Engineer: An exposed tryptophan stands out on a helix of our target, a bacterial Pleckstrin homology domain-containing protein from Micrococcales. The binder is a 91-residue minibinder.

The target sequence is: MTQVSYGPEGVDIRFPGWEATMAGRGFLRVPISALLSARVEPGWTSEILGMRSGLVVSGYRKLGTFTHPSGVRRLVSMKRGVPLLRLSTVRGETGFDEILLSTDDAHRIAQAIHRSAAR

The starting binder is: DYEEDFNSREFEKLFRKFERFLDYFSGEFDSEIFRKYEEKLNELKRSRDKYSEKELLRRFEDFFEEFMEEFFKYAKRNGLSFPFFFFFEEQ

Co-folded model of the target and the binder:
């Protein structure tokens, strides 16, 4: 299961076991400076995310890099039945415009990010 | 159409596609792993009416995660590459 945490250094994302092969990495840190916004969605999105490099099990699981024809690049680890944390990030620092993560901690992490961002 | 819950029809489609995947690999490779997970999938199918949709999804998740871990170990050990599996492509 993709592991998501938030701390002083930013958002840490770990892809254990077989997930690392599909995600193309075992770990990604989104530093605070690269974290533009965070939103929580109730779960699985039917949004067209782009062309896949990774795994899709229709209606259940998406894991990998999705590149939309518009040029938007996303890192996705999404699972049916789990809240979805959507991060907008600085592409030059993370490699992605958005990062979509199914995690039970989505609300807690988004709240923590918003408190830290105090704009 | 309502995509709010993972209903019985969606489970049937998922089970069928996974069966085809396991049948293909069971025929192409002589490995106990594919027969083992065919049996586990059949057990889950036979018990689907015993569980709520939420609990069935959790039990499918346990099956899926276990299989994917074993499958990737097998693939790595045998030098197999699967950049684009036929697992349910989005249209």
């Amino acid at each position: 299961m993709t592991q998501v945490s938030y701390g002083p250094e930013g958002v840490d994302i770990r892809f254990p076991g077989w997930e690392a092969t599909m995600a193309g990495r075992g770990f990604l840190r989104v530093p605070i400076s690269a974290l533009l916004s965070a939103r929580v969605e109730p779960g699985w999105t039917s949004e067209i995310l782009g062309m896949r490099s990774g795994l899709v099990v229709s209606g259940y699981r998406k894991l990998g890099t999705f590149t939309h024809p518009s040029g938007v690049r996303r890192l996705v680890s999404m699972k049916r039945g789990v809240p979805l944390l959507r991060l907008s990030t600085v592409r030059g620092e993370t490699g992605f415009d958005e990062i979509l993560l199914s995690t039970d901690d989505a609300h807690r992490i988004a709240q923590a990010i918003h408190r830290s961002a105090a704009r | 159409d309502y995509e709010e819950d993972f209903n019985s029809r969606e489970f049937e489609k998922l089970f069928r596609k996974f069966e085809r995947f396991l049948d293909y690999f069971s025929g192409e490779f002589d490995s106990e792993i594919f027969r083992k997970y065919e049996e586990k999938l059949n057990e889950l199918k036979r018990s689907r009416d015993k569980y709520s949709e939420k609990e069935l999804l959790r039990r499918f998740e346990d099956f899926f995660e276990e299989f994917m871990e074993e499958f990737f170990k097998y693939a790595k050990r045998n030098g197999l590459s699967f950049p684009f599996f036929f697992f349910f492509e989005e249209q």

How do they meet?

Analyst: The structures and the direction of every binding change are computational predictions, unconfirmed by measurement. The binder's third helix lays F64, M68 and F72 against that tryptophan, target W18, and L57 and F60 against target Y60. Binder E10, E61 and E89 form salt bridges with target R80, K79 and R52, respectively, while binder F88 hydrogen-bonds to target S58, backbone to backbone.

Engineer: Each design is compared with the best so far, the parent sequence. What does K to N at position 73 do?

Analyst: It outperforms the start in silico and becomes the parent sequence. Neither side chain at this third-helix position keeps hold of the target. Binder E90 gains a backbone hydrogen bond to target S58, so any benefit appears indirect.

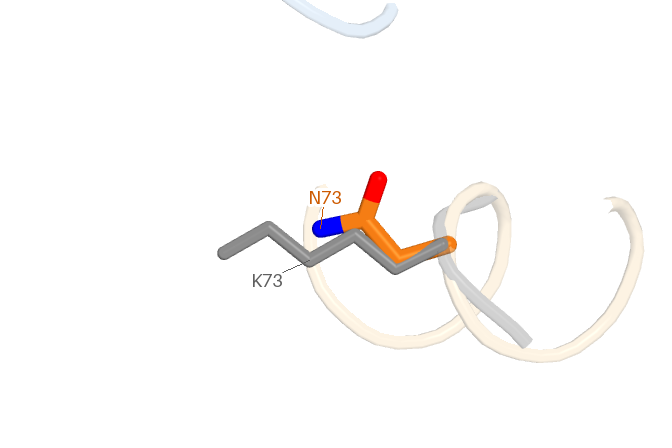
K to N at position 73, with no target residue near enough to draw; close-ups show old side chains in gray, new ones in orange and target residues in blue. Dashes in these pictures mark polar contacts in a single prediction; the text counts only contacts that most of the models share.

Engineer: And L to Q at position 57?

Analyst: That scores below the parent sequence. Leucine rests against target Y60 and R80, whereas glutamine makes no lasting contact. The binder shifts, gaining contacts elsewhere but losing several at its N-terminus. A polar amide probably suits this ring and arginine stalk less well than a hydrocarbon does.

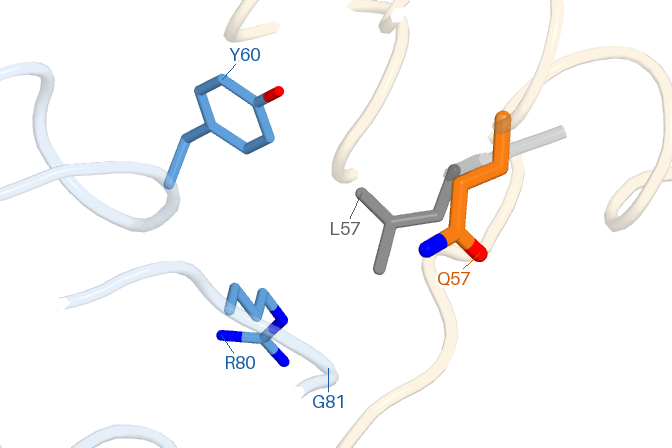
L to Q at position 57, with target Y60, R80 and G81.

Engineer: What about F to I at position 86?

Analyst: It is predicted to be tolerated, with no real change, and is not kept. Neither residue engages the target from this spot in the fourth helix, though binder L57 loses touch with target R80.

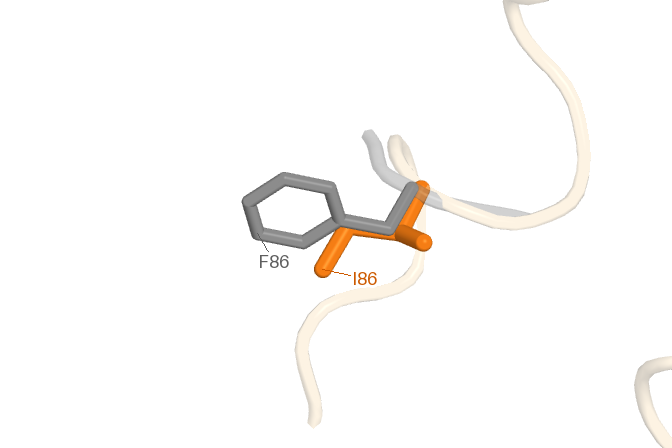
F to I at position 86, with no target residue in drawing range.

Engineer: Take Y to F at position 2 with E to K at position 10.

Analyst: The pair underperforms in silico. In the parent sequence, Y2 in the N-terminal loop hydrogen-bonds to target E41 and touches P42 and T45; phenylalanine, lacking the hydroxyl, keeps none of this. In the first helix, K10 replaces a salt bridge to target R80 with a nearby like charge. Either could hurt.

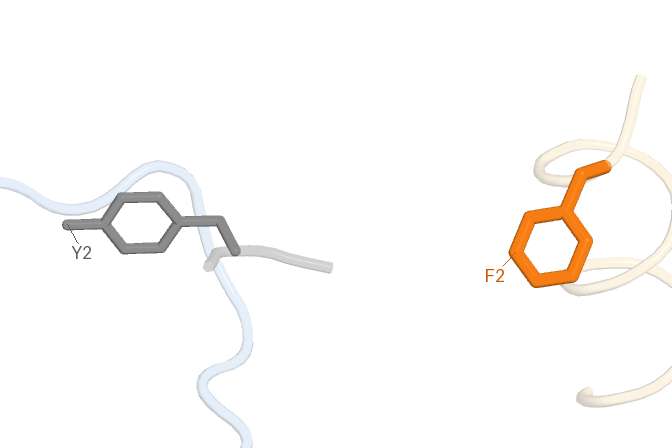
Y to F at position 2, with the old binder laid onto the new pose and no target residue close enough to draw.

Engineer: How about E to K at position 61 and F to W at position 88?

Analyst: They are predicted to be severely damaging. E61 pairs with target K79, and F88 lies against target V57 while bonding to S58. The variant has no reliable placement, so its contacts cannot be read. Charge repulsion and crowding by the larger ring are both plausible.

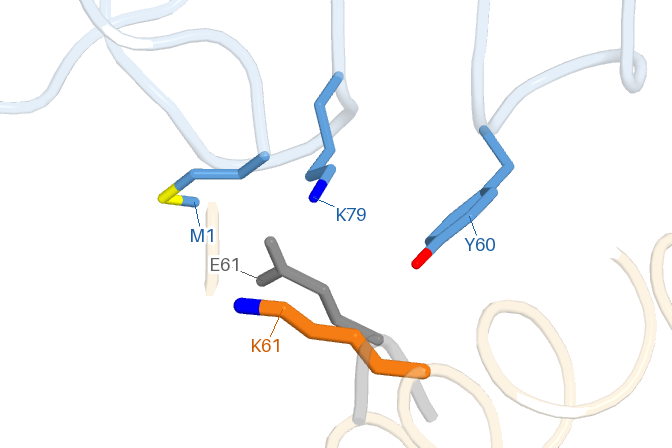
E to K at position 61, with target M1, Y60 and K79.

Engineer: What happens with D to Y at position 1 and F to E at position 6?

Analyst: The design scores below the parent sequence. D1's backbone hydrogen bond to target S46 disappears, as does F6's contact with target R80, and neither replacement engages. Binder E3 and D5 also let go of R80, so adding an acid near this arginine does not guarantee a salt bridge.

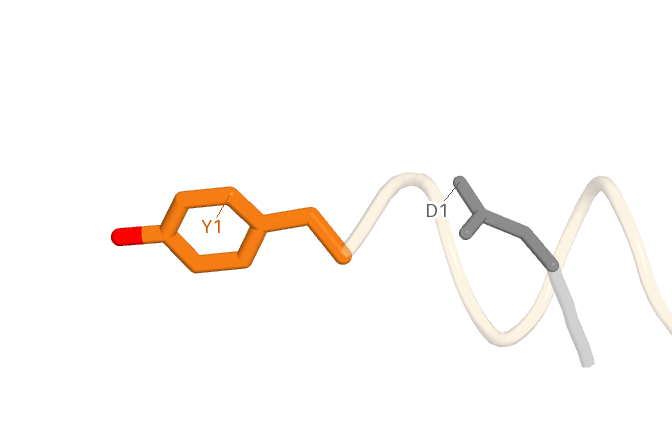
D to Y at position 1, with the old binder overlaid on the new pose and no target residue near enough to show.

Engineer: And D to Q at position 5 with E to W at position 65?

Analyst: Together they are predicted to destabilize the complex. D5's backbone bonds to target R80, which Q5 only grazes. In the third helix, E65 hydrogen-bonds to target W18 despite the like charge of target E19 nearby; W65 instead leans on target M1 and W18. The new packing may not repay the lost bonds.

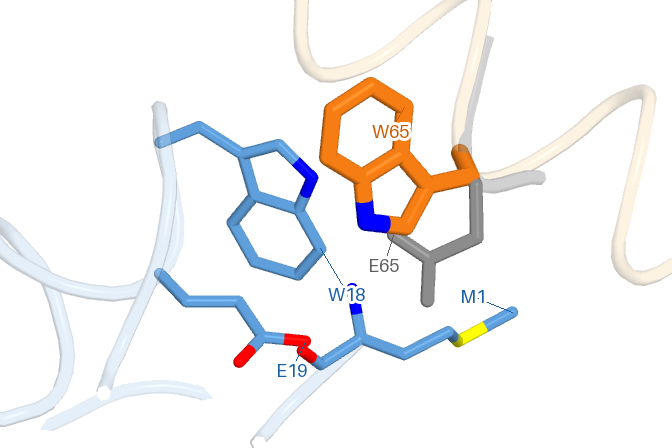
E to W at position 65, with target M1, W18 and E19.

Engineer: What of R to A at position 48 with E to D at position 65?

Analyst: That underperforms in silico. Position 48, in the second helix, has no lasting target contact either way. D65 loses the bond to target W18 yet stays near E19, so the shorter acid seems to keep the cost without the benefit. An effect of A48 cannot be excluded.

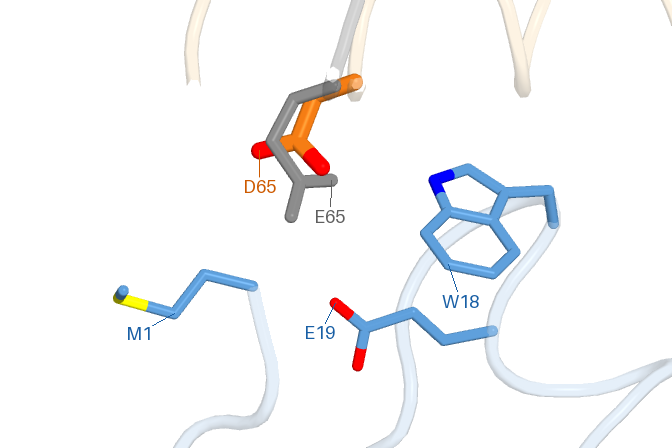
E to D at position 65, beside target M1, W18 and E19.

Engineer: How does E to D at position 4 fare?

Analyst: It scores level with the parent sequence and is not carried forward. E4 has no stable partner, and D4 merely brushes target P42, G43 and W44. Meanwhile, binder D1 loses its bond to target S46, and Y2 its contact with P42.

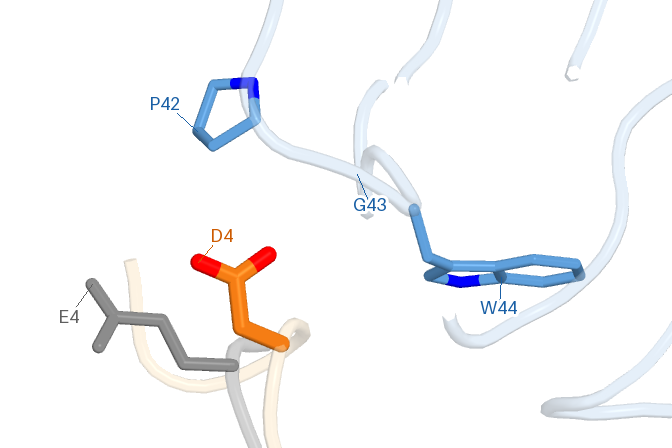
E to D at position 4, with target P42, G43 and W44.

Engineer: Consider F to L at position 6 with E to V at position 61.

Analyst: This scores far below the parent sequence. F6 ordinarily touches target R80, and E61 pairs with target K79, but the variant cannot be placed with confidence. Valine has no charge to offer and is a poor helix former, which may matter, though the mutations are not separated.

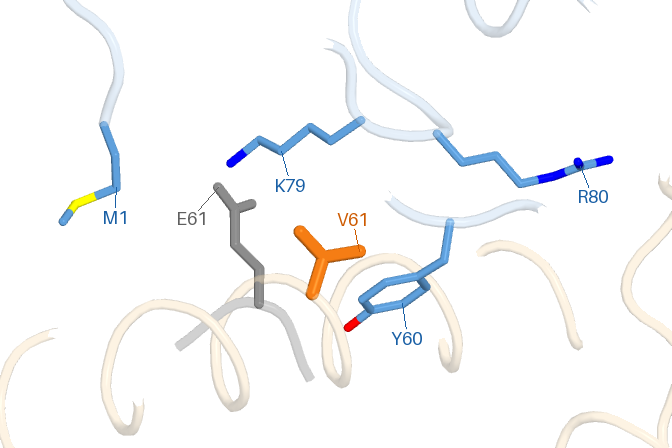
E to V at position 61, with target M1, Y60, K79 and R80.

Engineer: What about Y to N at position 2 and F to Y at position 6?

Analyst: The combination is predicted to be damaging. Y6 still lies against target R80, but N2 loses tyrosine's contacts with target E41, P42 and T45. Binder D1, E3 and D5 lose interactions too, suggesting that the whole loop loosens.

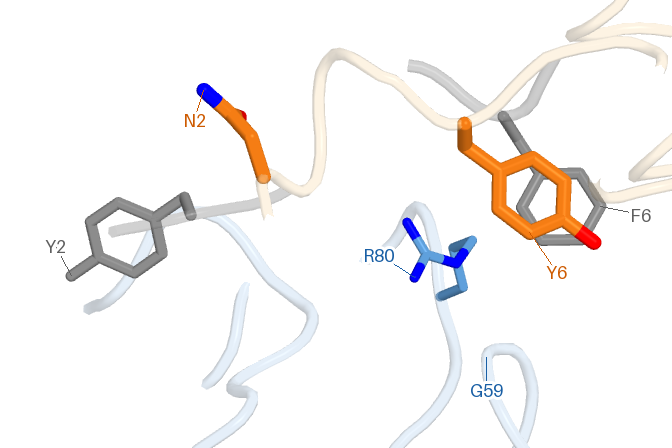
Y to N at position 2 and F to Y at position 6, with target G59 and R80 and the old binder laid onto the new pose.

Engineer: And L to R at position 57?

Analyst: It underperforms in silico. Arginine hydrogen-bonds to the backbone of target R80 but gives up leucine's packing against Y60 and R80. Binder F6 and E61 now reach Y60, while L14 leaves it. Together with the glutamine result, this suggests a preference for a nonpolar side chain here.

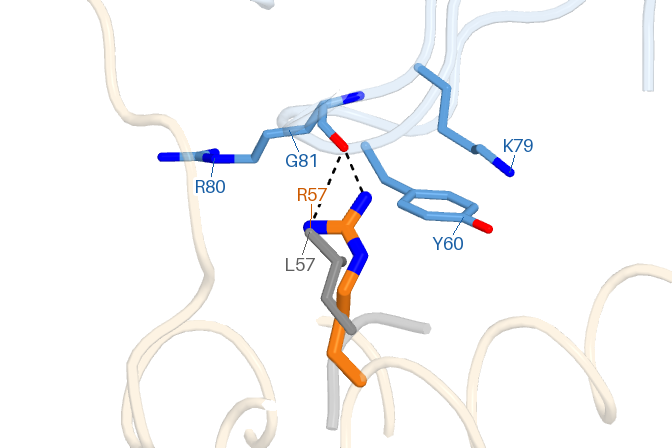
L to R at position 57, with target Y60, K79, R80 and G81.

Engineer: What comes of E to M at position 61 with E to T at position 89?

Analyst: They are predicted to destabilize the complex severely. The mutations remove the acids that pair with target K79 and R52, and no dependable binding arrangement emerges. Every design replacing E61 fares very poorly, which points to its salt bridge, although each carries a second mutation.

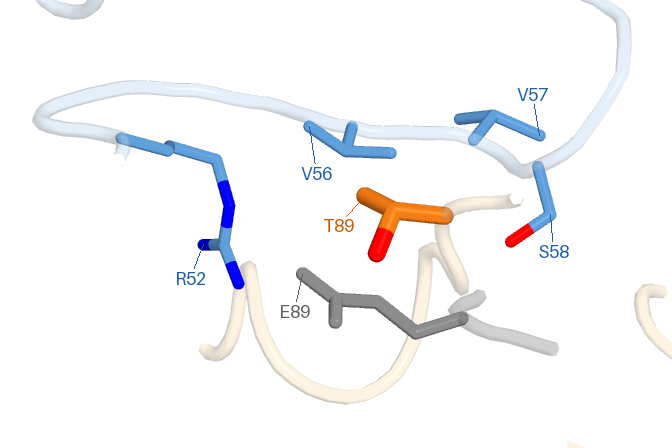
E to T at position 89, with target R52, V56, V57 and S58 and the variant laid onto the earlier design's pose.

Engineer: How about Y to S at position 2 and M to F at position 68?

Analyst: That design greatly underperforms in silico. The parent sequence has Y2 against target E41, P42 and T45, and M68 against target W18; the variant's position is too uncertain to interpret. Serine may be too small, or a rigid ring may fit W18 less well than flexible methionine.

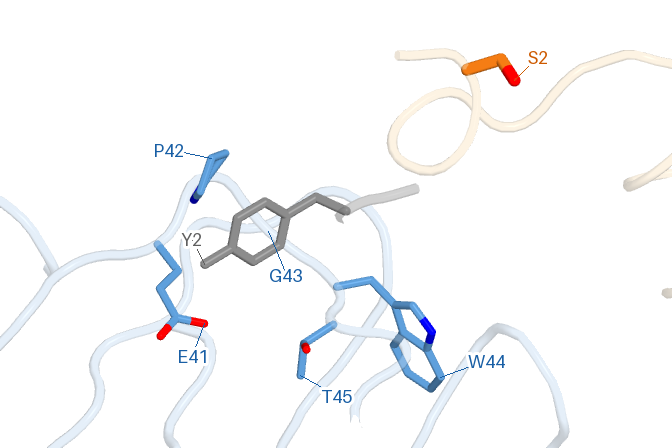
Y to S at position 2, with target E41, P42, G43, W44 and T45 and the variant overlaid on the earlier design's pose.

Engineer: Take E to D at position 69 with F to N at position 85.

Analyst: This scores far above the parent sequence and replaces it. In the fourth helix, F85 only skims target R52, whereas N85 nestles against R52 and L55 and hydrogen-bonds to the backbone of G54 and V56. An amide can both donate and accept hydrogen bonds, which suits exposed backbone. In the third helix, D69 gives up E69's bond to the backbone of target W18. N85 looks the likelier contributor, but no design isolates it.

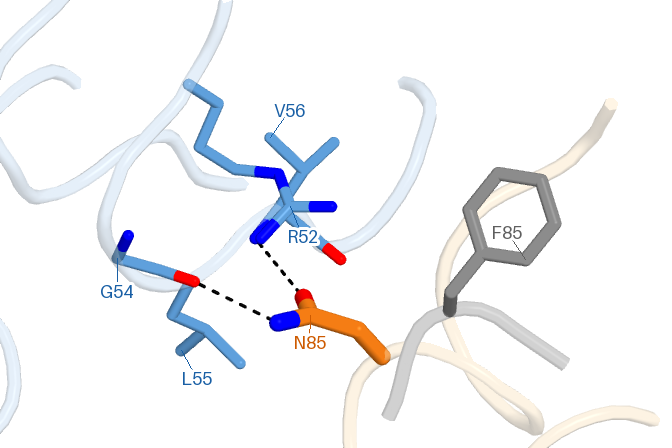
F to N at position 85, with target R52, G54, L55 and V56.

Engineer: What about E to D at position 4 together with F to L at position 6?

Analyst: The pair is predicted to be advantageous, giving a new parent sequence. Where E4 has no lasting contact, D4 hydrogen-bonds to the backbone of target W44 and G81 and forms a salt bridge with R80. L6 touches R80 as F6 does. Since D4 alone is neutral in the earlier parent sequence, its fit may depend on the smaller L6 or on the mutations at 69 and 85.

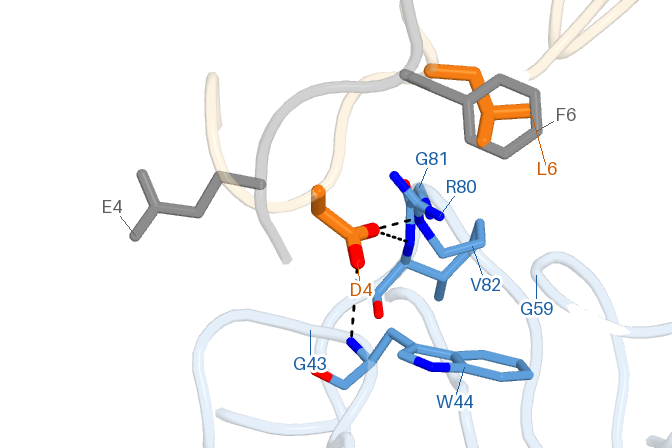
E to D at position 4 and F to L at position 6, with target G43, W44, G59, R80, G81 and V82.

Engineer: And K to I at position 76?

Analyst: It is predicted to be highly damaging. Neither side chain at this third-helix position holds the target, yet binder N85 loses its contacts with target L55 and V56, and E90 its bond to S58. The mutation may disturb how the fourth helix sits, but the contacts do not reveal how.

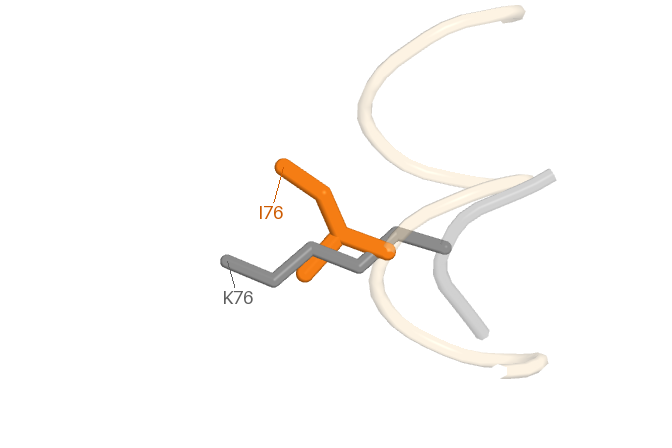
K to I at position 76, with no target residue close enough to draw.

Engineer: Which design is best overall?

Analyst: The one combining D4, L6, D69, N73 and N85. It scores far above the start, with a confidently predicted interface.

Its sequence is: DYEDDLNSREFEKLFRKFERFLDYFSGEFDSEIFRKYEEKLNELKRSRDKYSEKELLRRFEDFFEEFMDEFFNYAKRNGLSFPFNFFFEEQ

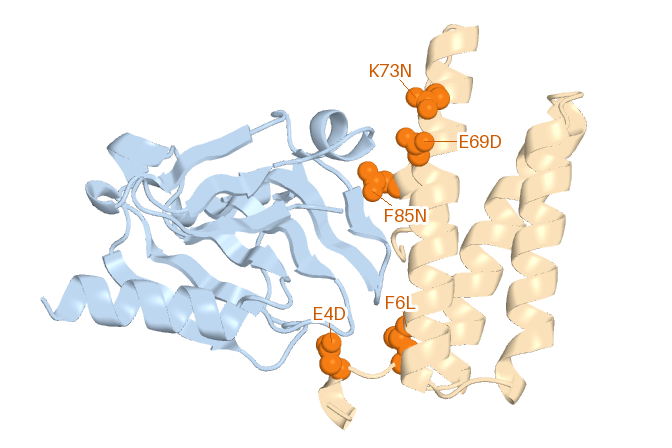
The final complex, with the target pale blue, the binder pale orange and side chains differing from the start as orange spheres.

Engineer: So what does this target want from a binder?

Analyst: The predictions favor a nonpolar third-helix face: L57 and F60 against target Y60, and F64, M68 and F72 against target W18, with E65 long enough to hydrogen-bond to it. They favor acids facing the target's basic residues: D4 and E10 at R80, E61 at K79, and E89 at R52. Along target G54 to S58, they favor hydrogen bonds from an amide at binder position 85 and from the backbone of F88 and E90. Much of this rests on paired mutations or modelled contacts alone.

They disfavor glutamine or arginine at binder position 57 and, less certainly, removing the interface acids or replacing Y2. They also disfavor isoleucine at position 76, a sign that a residue can matter without touching the target.